Engineer: The target is a SpoIIAA-like protein from Eubacteriales.

Target sequence: MMISHPKGTYTINYNAKERMVYVTPIGLWTNEDFEEYHNQFMEIIGPIICKEPWVIIYDIRKYQFYEPGNLSEEHLDWQAENNLKYRAIITDSDQAKKCLGGISSSKVPQQIFINEDEAIAWLKSKGF

Starting minibinder sequence: GSSVLGGFTEEEIKKDAEEFADLIKSGKLTREDYKKIAKKYPDDDSLVNFLKYVIQRIAPDLSFFQQVILVQNILRRLQ

The predicted pose of the binder on its target:
């Protein structure tokens, strides 16, 4: 199933059998864009996947930074409290992977990749 | 150490990174600022150290995702 924002600022694609969610944020987000993403995730995706362990892939290769806000931490806390087990992040740069590879969440293990195939392989190695 | 190759002390890299981060926060970062960094730190190891210091300087103001995206955007502009 795929969910898209009417303005084209993200897609959320999920495979309930594999319990894998694929999020592709696009462009510059405002706090309102993040709030819409968060609410749609909780209202539509959450009830389907959160009762069992699940994993997420963020493909940030087309995502641009815009405004800081607190909602991203609230969203990440919600994920950790609702059975998220692993987070993969896809970037387009080996240097970004090296710089960001030490970023950890005490709540959810995460790893950075430069292509989709490696991210999926890692999640499959974890049993997904 | 006494290494002469690679050529910059941690203190010099940190100073450059803090100046760059302050320009990000004030909105005064220019194309010439990017060119200076790209020329000074062309190798992966020194550039990664520079970016880690940039993140350390600004992290209290940015969420985890914002830090990840910021690094990606800086790298695109350096290249």
């Amino acid at each position: 199933m795929m969910i898209s924002h009417p303005k084209g600022t993200y897609t959320i694609n999920y495979n309930a059998k594999e319990r894998m969610v694929y999020v592709t944020p696009i462009g510059l987000w405002t706090n309102e864009d993040f709030e819409e993403y968060h609410n749609q995730f909780m209202e539509i995706i959450g009830p389907i996947i959160c009762k069992e362990p699940w994993v997420i892939i963020y493909d940030i290769r087309k995502y641009q930074f815009y405004e800081p806000g607190n909602l991203s931490e609230e969203h990440l806390d919600w994920q950790a409290e609702n059975n998220l087990k692993y987070r993969a992040i896809i970037t387009d740069s080996d240097q970004a992977k090296k710089c960001l590879g030490g970023i950890s969440s005490s709540k959810v293990p995460q790893q950075i990749f430069i292509n989709e195939d490696e991210a999926i392989a890692w999640l499959k190695s974890k049993g997904f | 150490g006494s290494s002469v190759l690679g050529g910059f002390t941690e203190e010099e890299i940190k100073k450059d990174a803090e100046e760059f981060a302050d320009l990000i926060k004030s909105g005064k970062l220019t194309r010439e600022d990017y060119k200076k960094i790209a020329k000074k730190y062309p190798d992966d190891d020194s550039l990664v150290n520079f970016l880690k210091y940039v993140i350390q300087r600004i992290a209290p103001d940015l969420s985890f995702f914002q830090q990840v995206i910021l690094v990606q955007n800086i790298l695109r502009r350096l290249q």

Analyst: All structures and shifts in binding discussed here are computed predictions, not measurements.

Engineer: In the binder, Ile55 grazes target Cys99 and Leu100, and Gln66 rests on target Pro68. Binder Gln72 hydrogen-bonds to the target's Ile60 backbone and Thr91. Would Ile55→Tyr/Gln66→Leu/Gln72→Tyr help or hurt the interaction?

Analyst: Hurt, by the prediction, so the starting design remains our template. No reliable pose emerges. Tyrosine may be too bulky for glutamine's site, but any of the changes could be responsible.

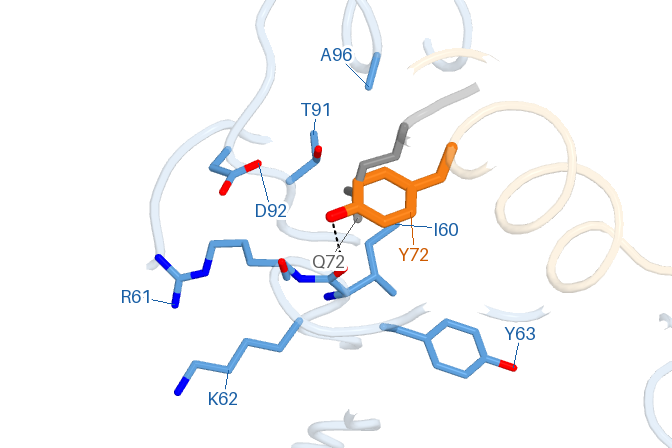
Gln72→Tyr, with the old side chain gray, the new one orange, and target residues including Ile60 and Thr91 blue. Throughout, dashed lines are the polar contacts of just the one model drawn; only those that persist from model to model count as bonds in the text.

Engineer: Binder Asn73 only brushes target Gln64 and Phe65. How would Asn73→Leu change engagement?

Analyst: It leaves predicted engagement about the same, and the template stays. Leucine settles against target Phe65, and binder Gln72 and Arg76 gain hydrogen bonds to the target's Tyr63 backbone, without evident benefit.

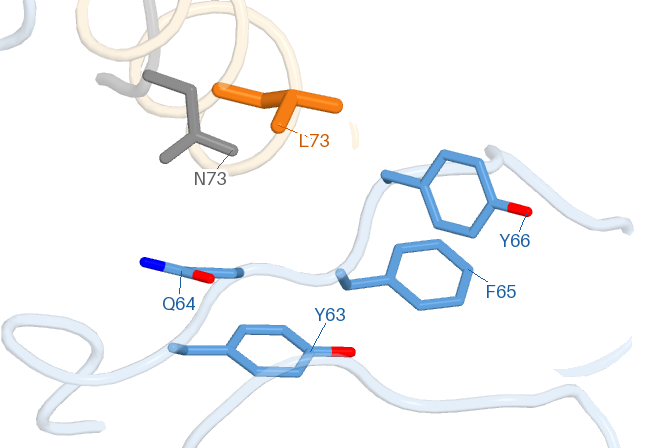
Asn73→Leu beside target Gln64 and Phe65.

Engineer: Binder Lys52 lies against target Cys99. Where does Lys52→Leu stand relative to the template?

Analyst: Level in predicted binding, so it isn't kept. Leucine also meets Cys99, perhaps simply replacing lysine's hydrocarbon stem. Binder Asp44 loses its salt bridge to target Lys98 with no clear overall cost.

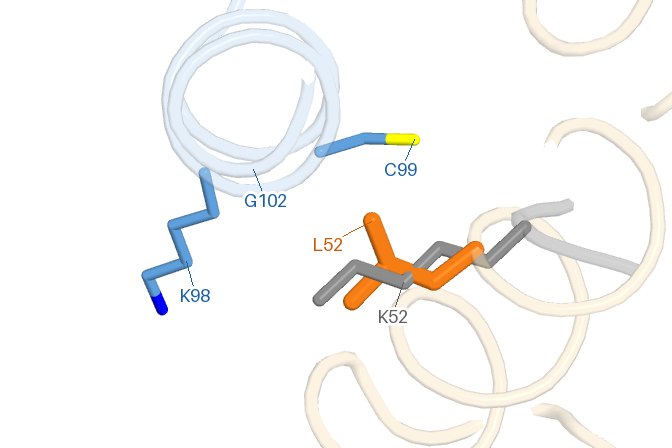
Lys52→Leu near target Lys98 and Cys99.

Engineer: Binder Leu70 has no lasting target contact. Would Leu70→Met help or hurt?

Analyst: Neither, really, in the prediction, so leucine stays. Methionine makes no steady contact either, which probably explains the indifference.

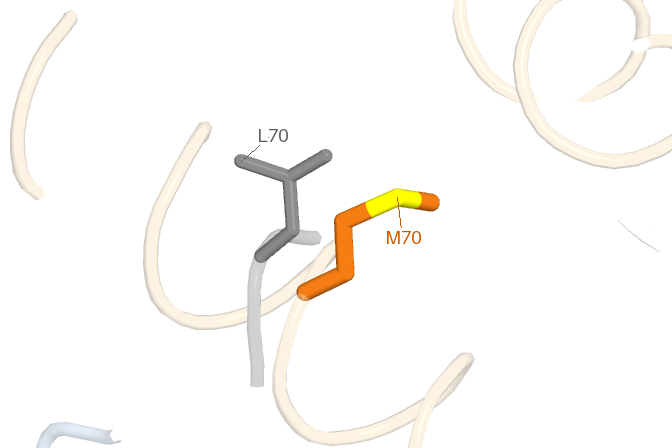
Leu70→Met, with no target residue near enough to draw.

Engineer: On the binder's fourth helix, Ile69 touches target Tyr63 and Phe65, while Val71 touches target Ala96, Cys99 and Leu100. How would Ile69→Val/Val71→Ala affect engagement?

Analyst: It strengthens predicted engagement, and this variant becomes the template. Val69 keeps both aromatic partners and adds target Ile60, Ala71 retains only Ala96, and binder Val68 reaches target Ile89. Smaller side chains may let the helix seat more snugly, though neither change can be credited alone.

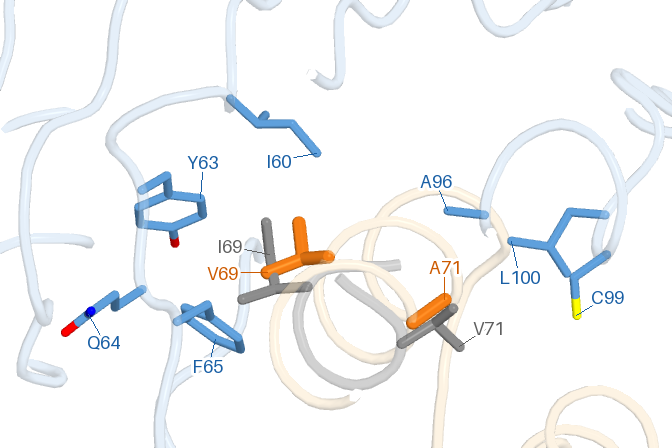
Ile69→Val/Val71→Ala among target Ile60, Tyr63, Phe65 and Ala96.

Engineer: Binder Asp44 bonds to target Gln95 and Lys98, and Gln66 skims target Phe65 and Asn70. Binder Val68 nestles among target Ile60, Ile89, Leu100 and Ile112. Where does Asp44→Gly/Gln66→Arg/Val68→Lys stand?

Analyst: Far behind the template in predicted binding. The binder shifts, Gly44 loses contact, and binder Phe64 leaves target Leu100, Gln110 and Ile112. Arg66 forms a salt bridge with target Glu73, while Lys68 bonds to the backbone of target Ile60 and Tyr63. Plausibly, the hydrophobic pocket rejects lysine's charge, although losing aspartate could matter too.

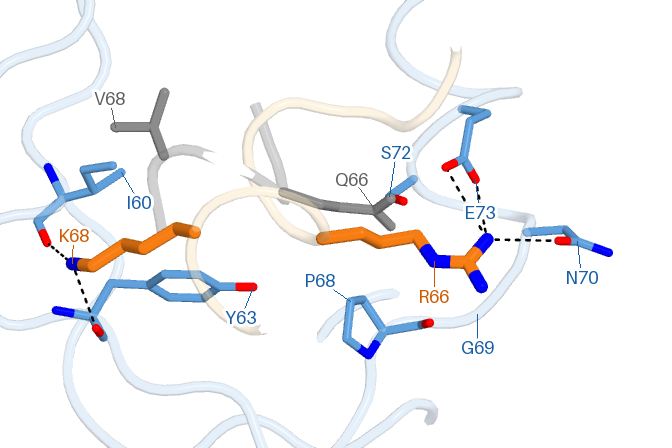
Gln66→Arg/Val68→Lys with target Ile60, Tyr63, Asn70 and Glu73.

Engineer: Binder Phe65 sits against target Tyr58, Ile60, Tyr63 and Ile89, and Gln72 hydrogen-bonds to target Ile60, Tyr63 and Thr91. Would Phe65→Trp/Gln72→Arg help or hurt?

Analyst: Hurt badly, according to the prediction. There is no dependable pose to inspect, but both replacements are larger and may overcrowd the interface.

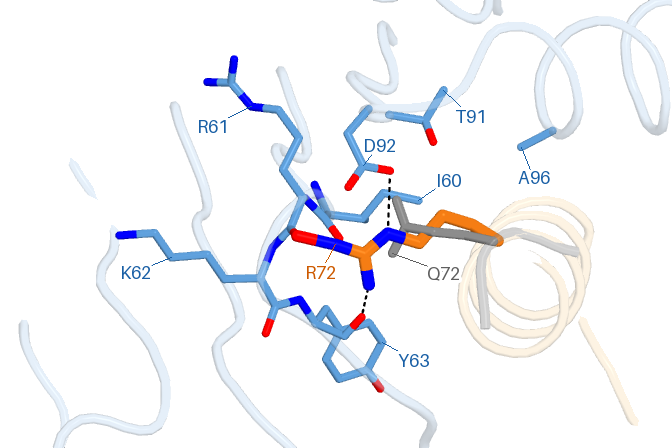
Gln72→Arg near target Ile60, Tyr63 and Thr91.

Engineer: Binder Ser3, in a loop, has no stable target contact, while Val48 meets target Gln95, Lys98 and Cys99. What would Ser3→Glu/Val48→Ile do to engagement?

Analyst: Modelled engagement is essentially unchanged, so the template stands. Glu3 finds no partner, and Ile48 keeps Lys98 and Cys99 but drops Gln95. Either branched side chain seems adequate against this target helix.

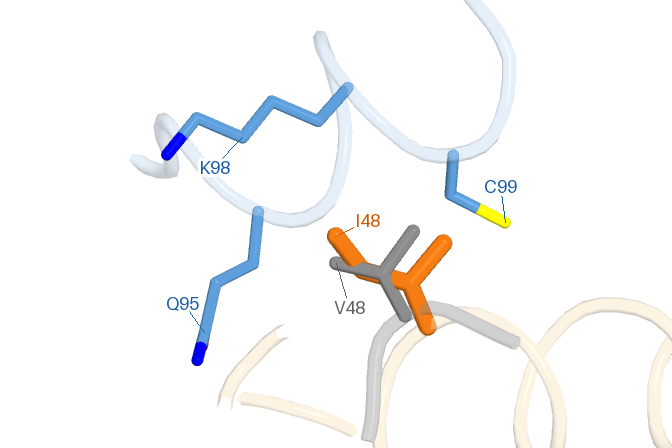
Val48→Ile beside target Gln95, Lys98 and Cys99.

Engineer: Ile58, on the binder's third helix, also lacks a steady target contact. Where does Ile58→Met place?

Analyst: Behind the template in predicted binding. Methionine makes no steady contact either, so the contacts don't explain the loss.

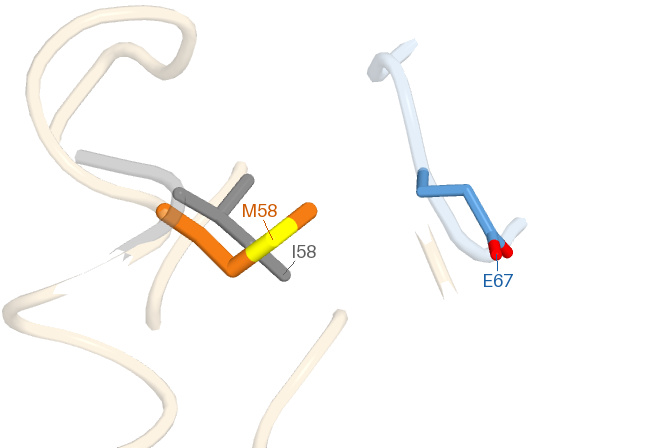
Ile58→Met with target Glu67.

Engineer: Binder Lys52 touches target Cys99, and Arg77 touches target Tyr66. Binder Arg76 bonds to the target's Arg61 backbone and forms a salt bridge with its Asp92. Would Lys52→Asn/Arg76→Ile/Arg77→Met help or hurt?

Analyst: It is predicted to hurt severely, leaving no trustworthy pose. Isoleucine cannot reproduce Arg76's polar bonds, a likely cost, though the other changes may contribute.

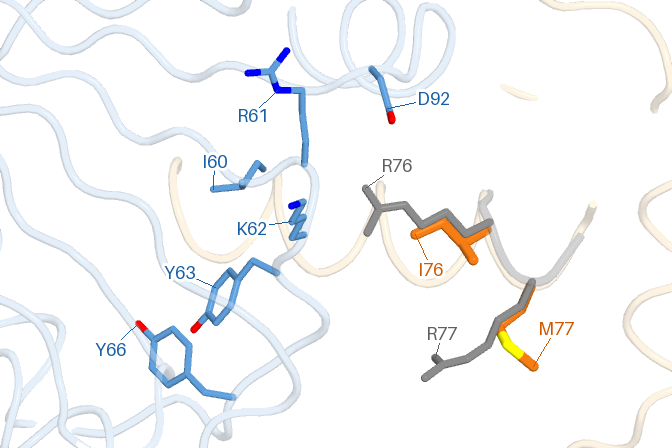
Arg76→Ile/Arg77→Met near target Arg61, Tyr66 and Asp92.

Engineer: Binder Phe65 still contacts target Tyr58, Ile60, Tyr63 and Ile89. How would Phe65→Ile alone change engagement?

Analyst: It strengthens computed engagement and joins the template. Isoleucine keeps Tyr58 and Ile89, trading the others for target Leu76 and Arg87, while binder Val68 gains target Thr91. A compact, branched side chain probably fits these target strands better than a ring.

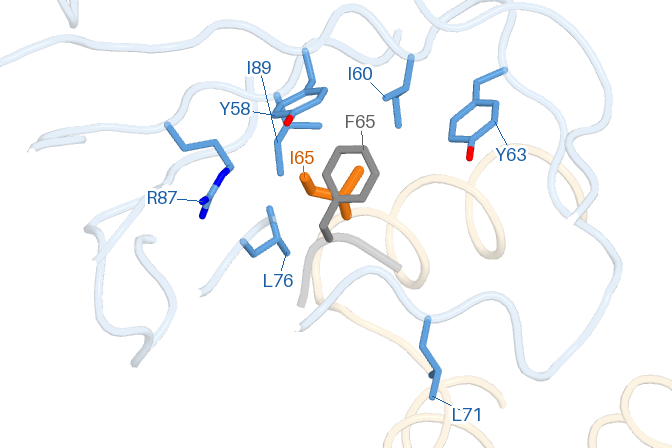
Phe65→Ile among target Tyr58, Leu76, Arg87 and Ile89.

Engineer: Binder Gln72 bonds to the target's Ile60 backbone and Thr91, while binder Arg77 now lacks a steady partner. Where does Gln72→His/Arg77→Phe stand?

Analyst: Behind the template, as modelled. Histidine preserves both hydrogen bonds, and Phe77 finds no contact. However, binder Ile65 loses target Arg87, and binder Val68 loses target Ile60 and Thr91. The histidine ring may disturb nearby packing, but its effect isn't isolated.

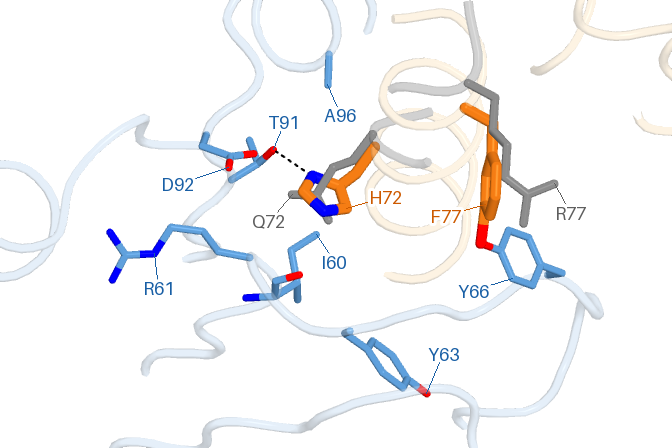
Gln72→His/Arg77→Phe with target Ile60, Arg61, Tyr66 and Thr91.

Engineer: Besides making those bonds, binder Gln72 leans on target Ile60. Would Gln72→Met by itself help or hurt?

Analyst: Hurt greatly, the prediction says. Methionine lies against target Ile60 and Thr91 but hydrogen-bonds to neither. Since it is similar in size to glutamine, the amide's bonding is probably what this site needs.

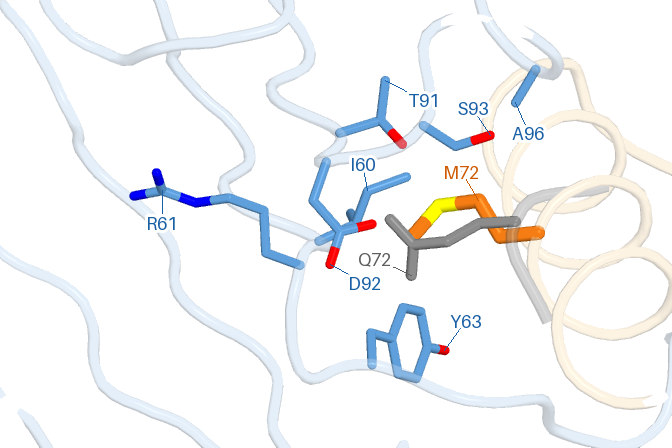
Gln72→Met beside target Ile60 and Thr91.

Engineer: Binder Lys25 has no regular target contact, Val48 meets target Gln95, Lys98 and Cys99, and binder Lys52 shares Cys99. How would Lys25→Arg/Val48→Ile/Lys52→Phe alter engagement?

Analyst: It strengthens predicted engagement, and all three enter the template. Arg25 has no partner, Ile48 touches target Lys98 and Cys99, and Phe52 spans target Cys99 and Ile103. Ile48 appeared earlier in a neutral variant, as did Leu52, so the ring's longer reach is the likeliest explanation, though unproven.

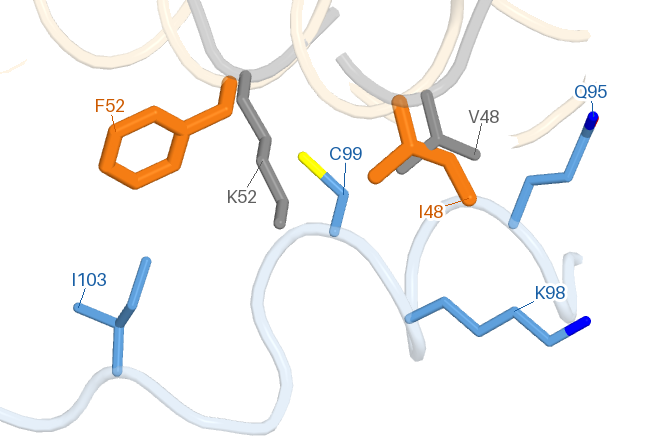
Val48→Ile/Lys52→Phe near target Lys98, Cys99 and Ile103.

Engineer: Binder Leu47 grazes target Gln95, and Val68 sits among target Ile60, Ile89, Thr91, Leu100 and Ile112. Binder Gln72 retains its bonds to Ile60 and Thr91. Where does Leu47→Gln/Val68→Phe/Gln72→Val stand?

Analyst: Far behind the template in predicted binding, with no credible pose. Phenylalanine may overfill the pocket, and valine cannot supply glutamine's hydrogen bonds, but the effects can't be separated.

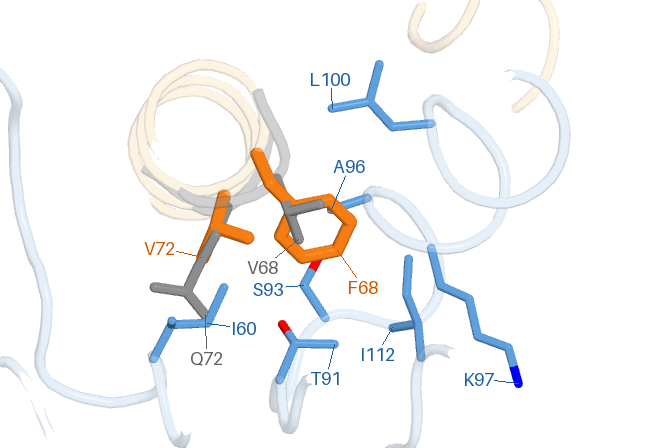
Val68→Phe/Gln72→Val among target Ile60, Thr91, Leu100 and Ile112.

Engineer: Binder Phe64 rests among target Ile89, Leu100, Ile103, Gln110 and Ile112. Would Phe64→Tyr help or hurt?

Analyst: Neither, really, as predicted, so phenylalanine stays. Tyrosine swaps target Ile103 for Ser104 and hydrogen-bonds to the target's Leu100 backbone. That bond may only repay the cost of taking its hydroxyl out of water.

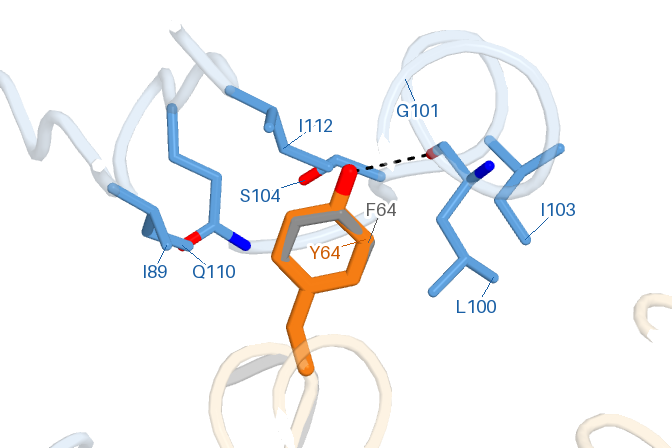
Phe64→Tyr with target Leu100, Ile103 and Ser104.

Engineer: Which design is best overall?

Analyst: The template carrying Lys25→Arg/Val48→Ile/Lys52→Phe/Phe65→Ile/Ile69→Val/Val71→Ala. Its predicted binding is far better than the starting design's, and its interface is modelled with confidence.

Final sequence: GSSVLGGFTEEEIKKDAEEFADLIRSGKLTREDYKKIAKKYPDDDSLINFLFYVIQRIAPDLSFIQQVVLAQNILRRLQ

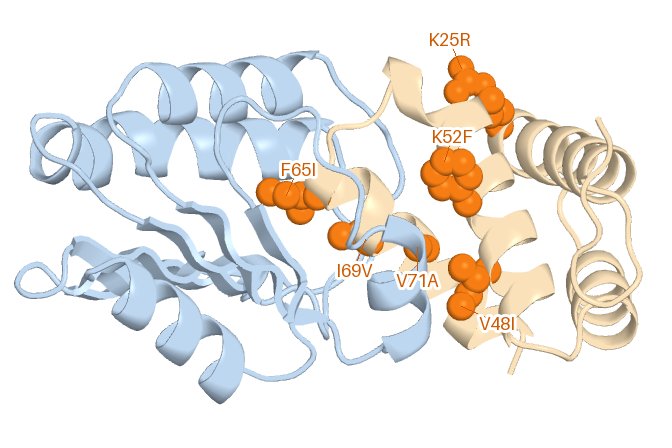
The final complex, with the target pale blue, the binder pale orange, and side chains that differ from the start as orange spheres.

Engineer: What does this target want from a binder?

Analyst: The predictions favor a closely fitted hydrophobic face on the binder's fourth helix: an aromatic ring at 64, compact branched side chains at 65, 68 and 69, and alanine at 71 alongside Val69. On the third helix, they favor valine or isoleucine at 48, with Phe52 covering target Cys99 and Ile103.

They also favor keeping the binder's polar anchors, most clearly Gln72 for the target's Ile60 backbone and Thr91. Less certain are Arg76 for target Asp92, and Asp44 for target Gln95 and Lys98. They argue against methionine at binder positions 58 or 72 and, from combined changes only, against charge or bulk at 68 and tryptophan at 65.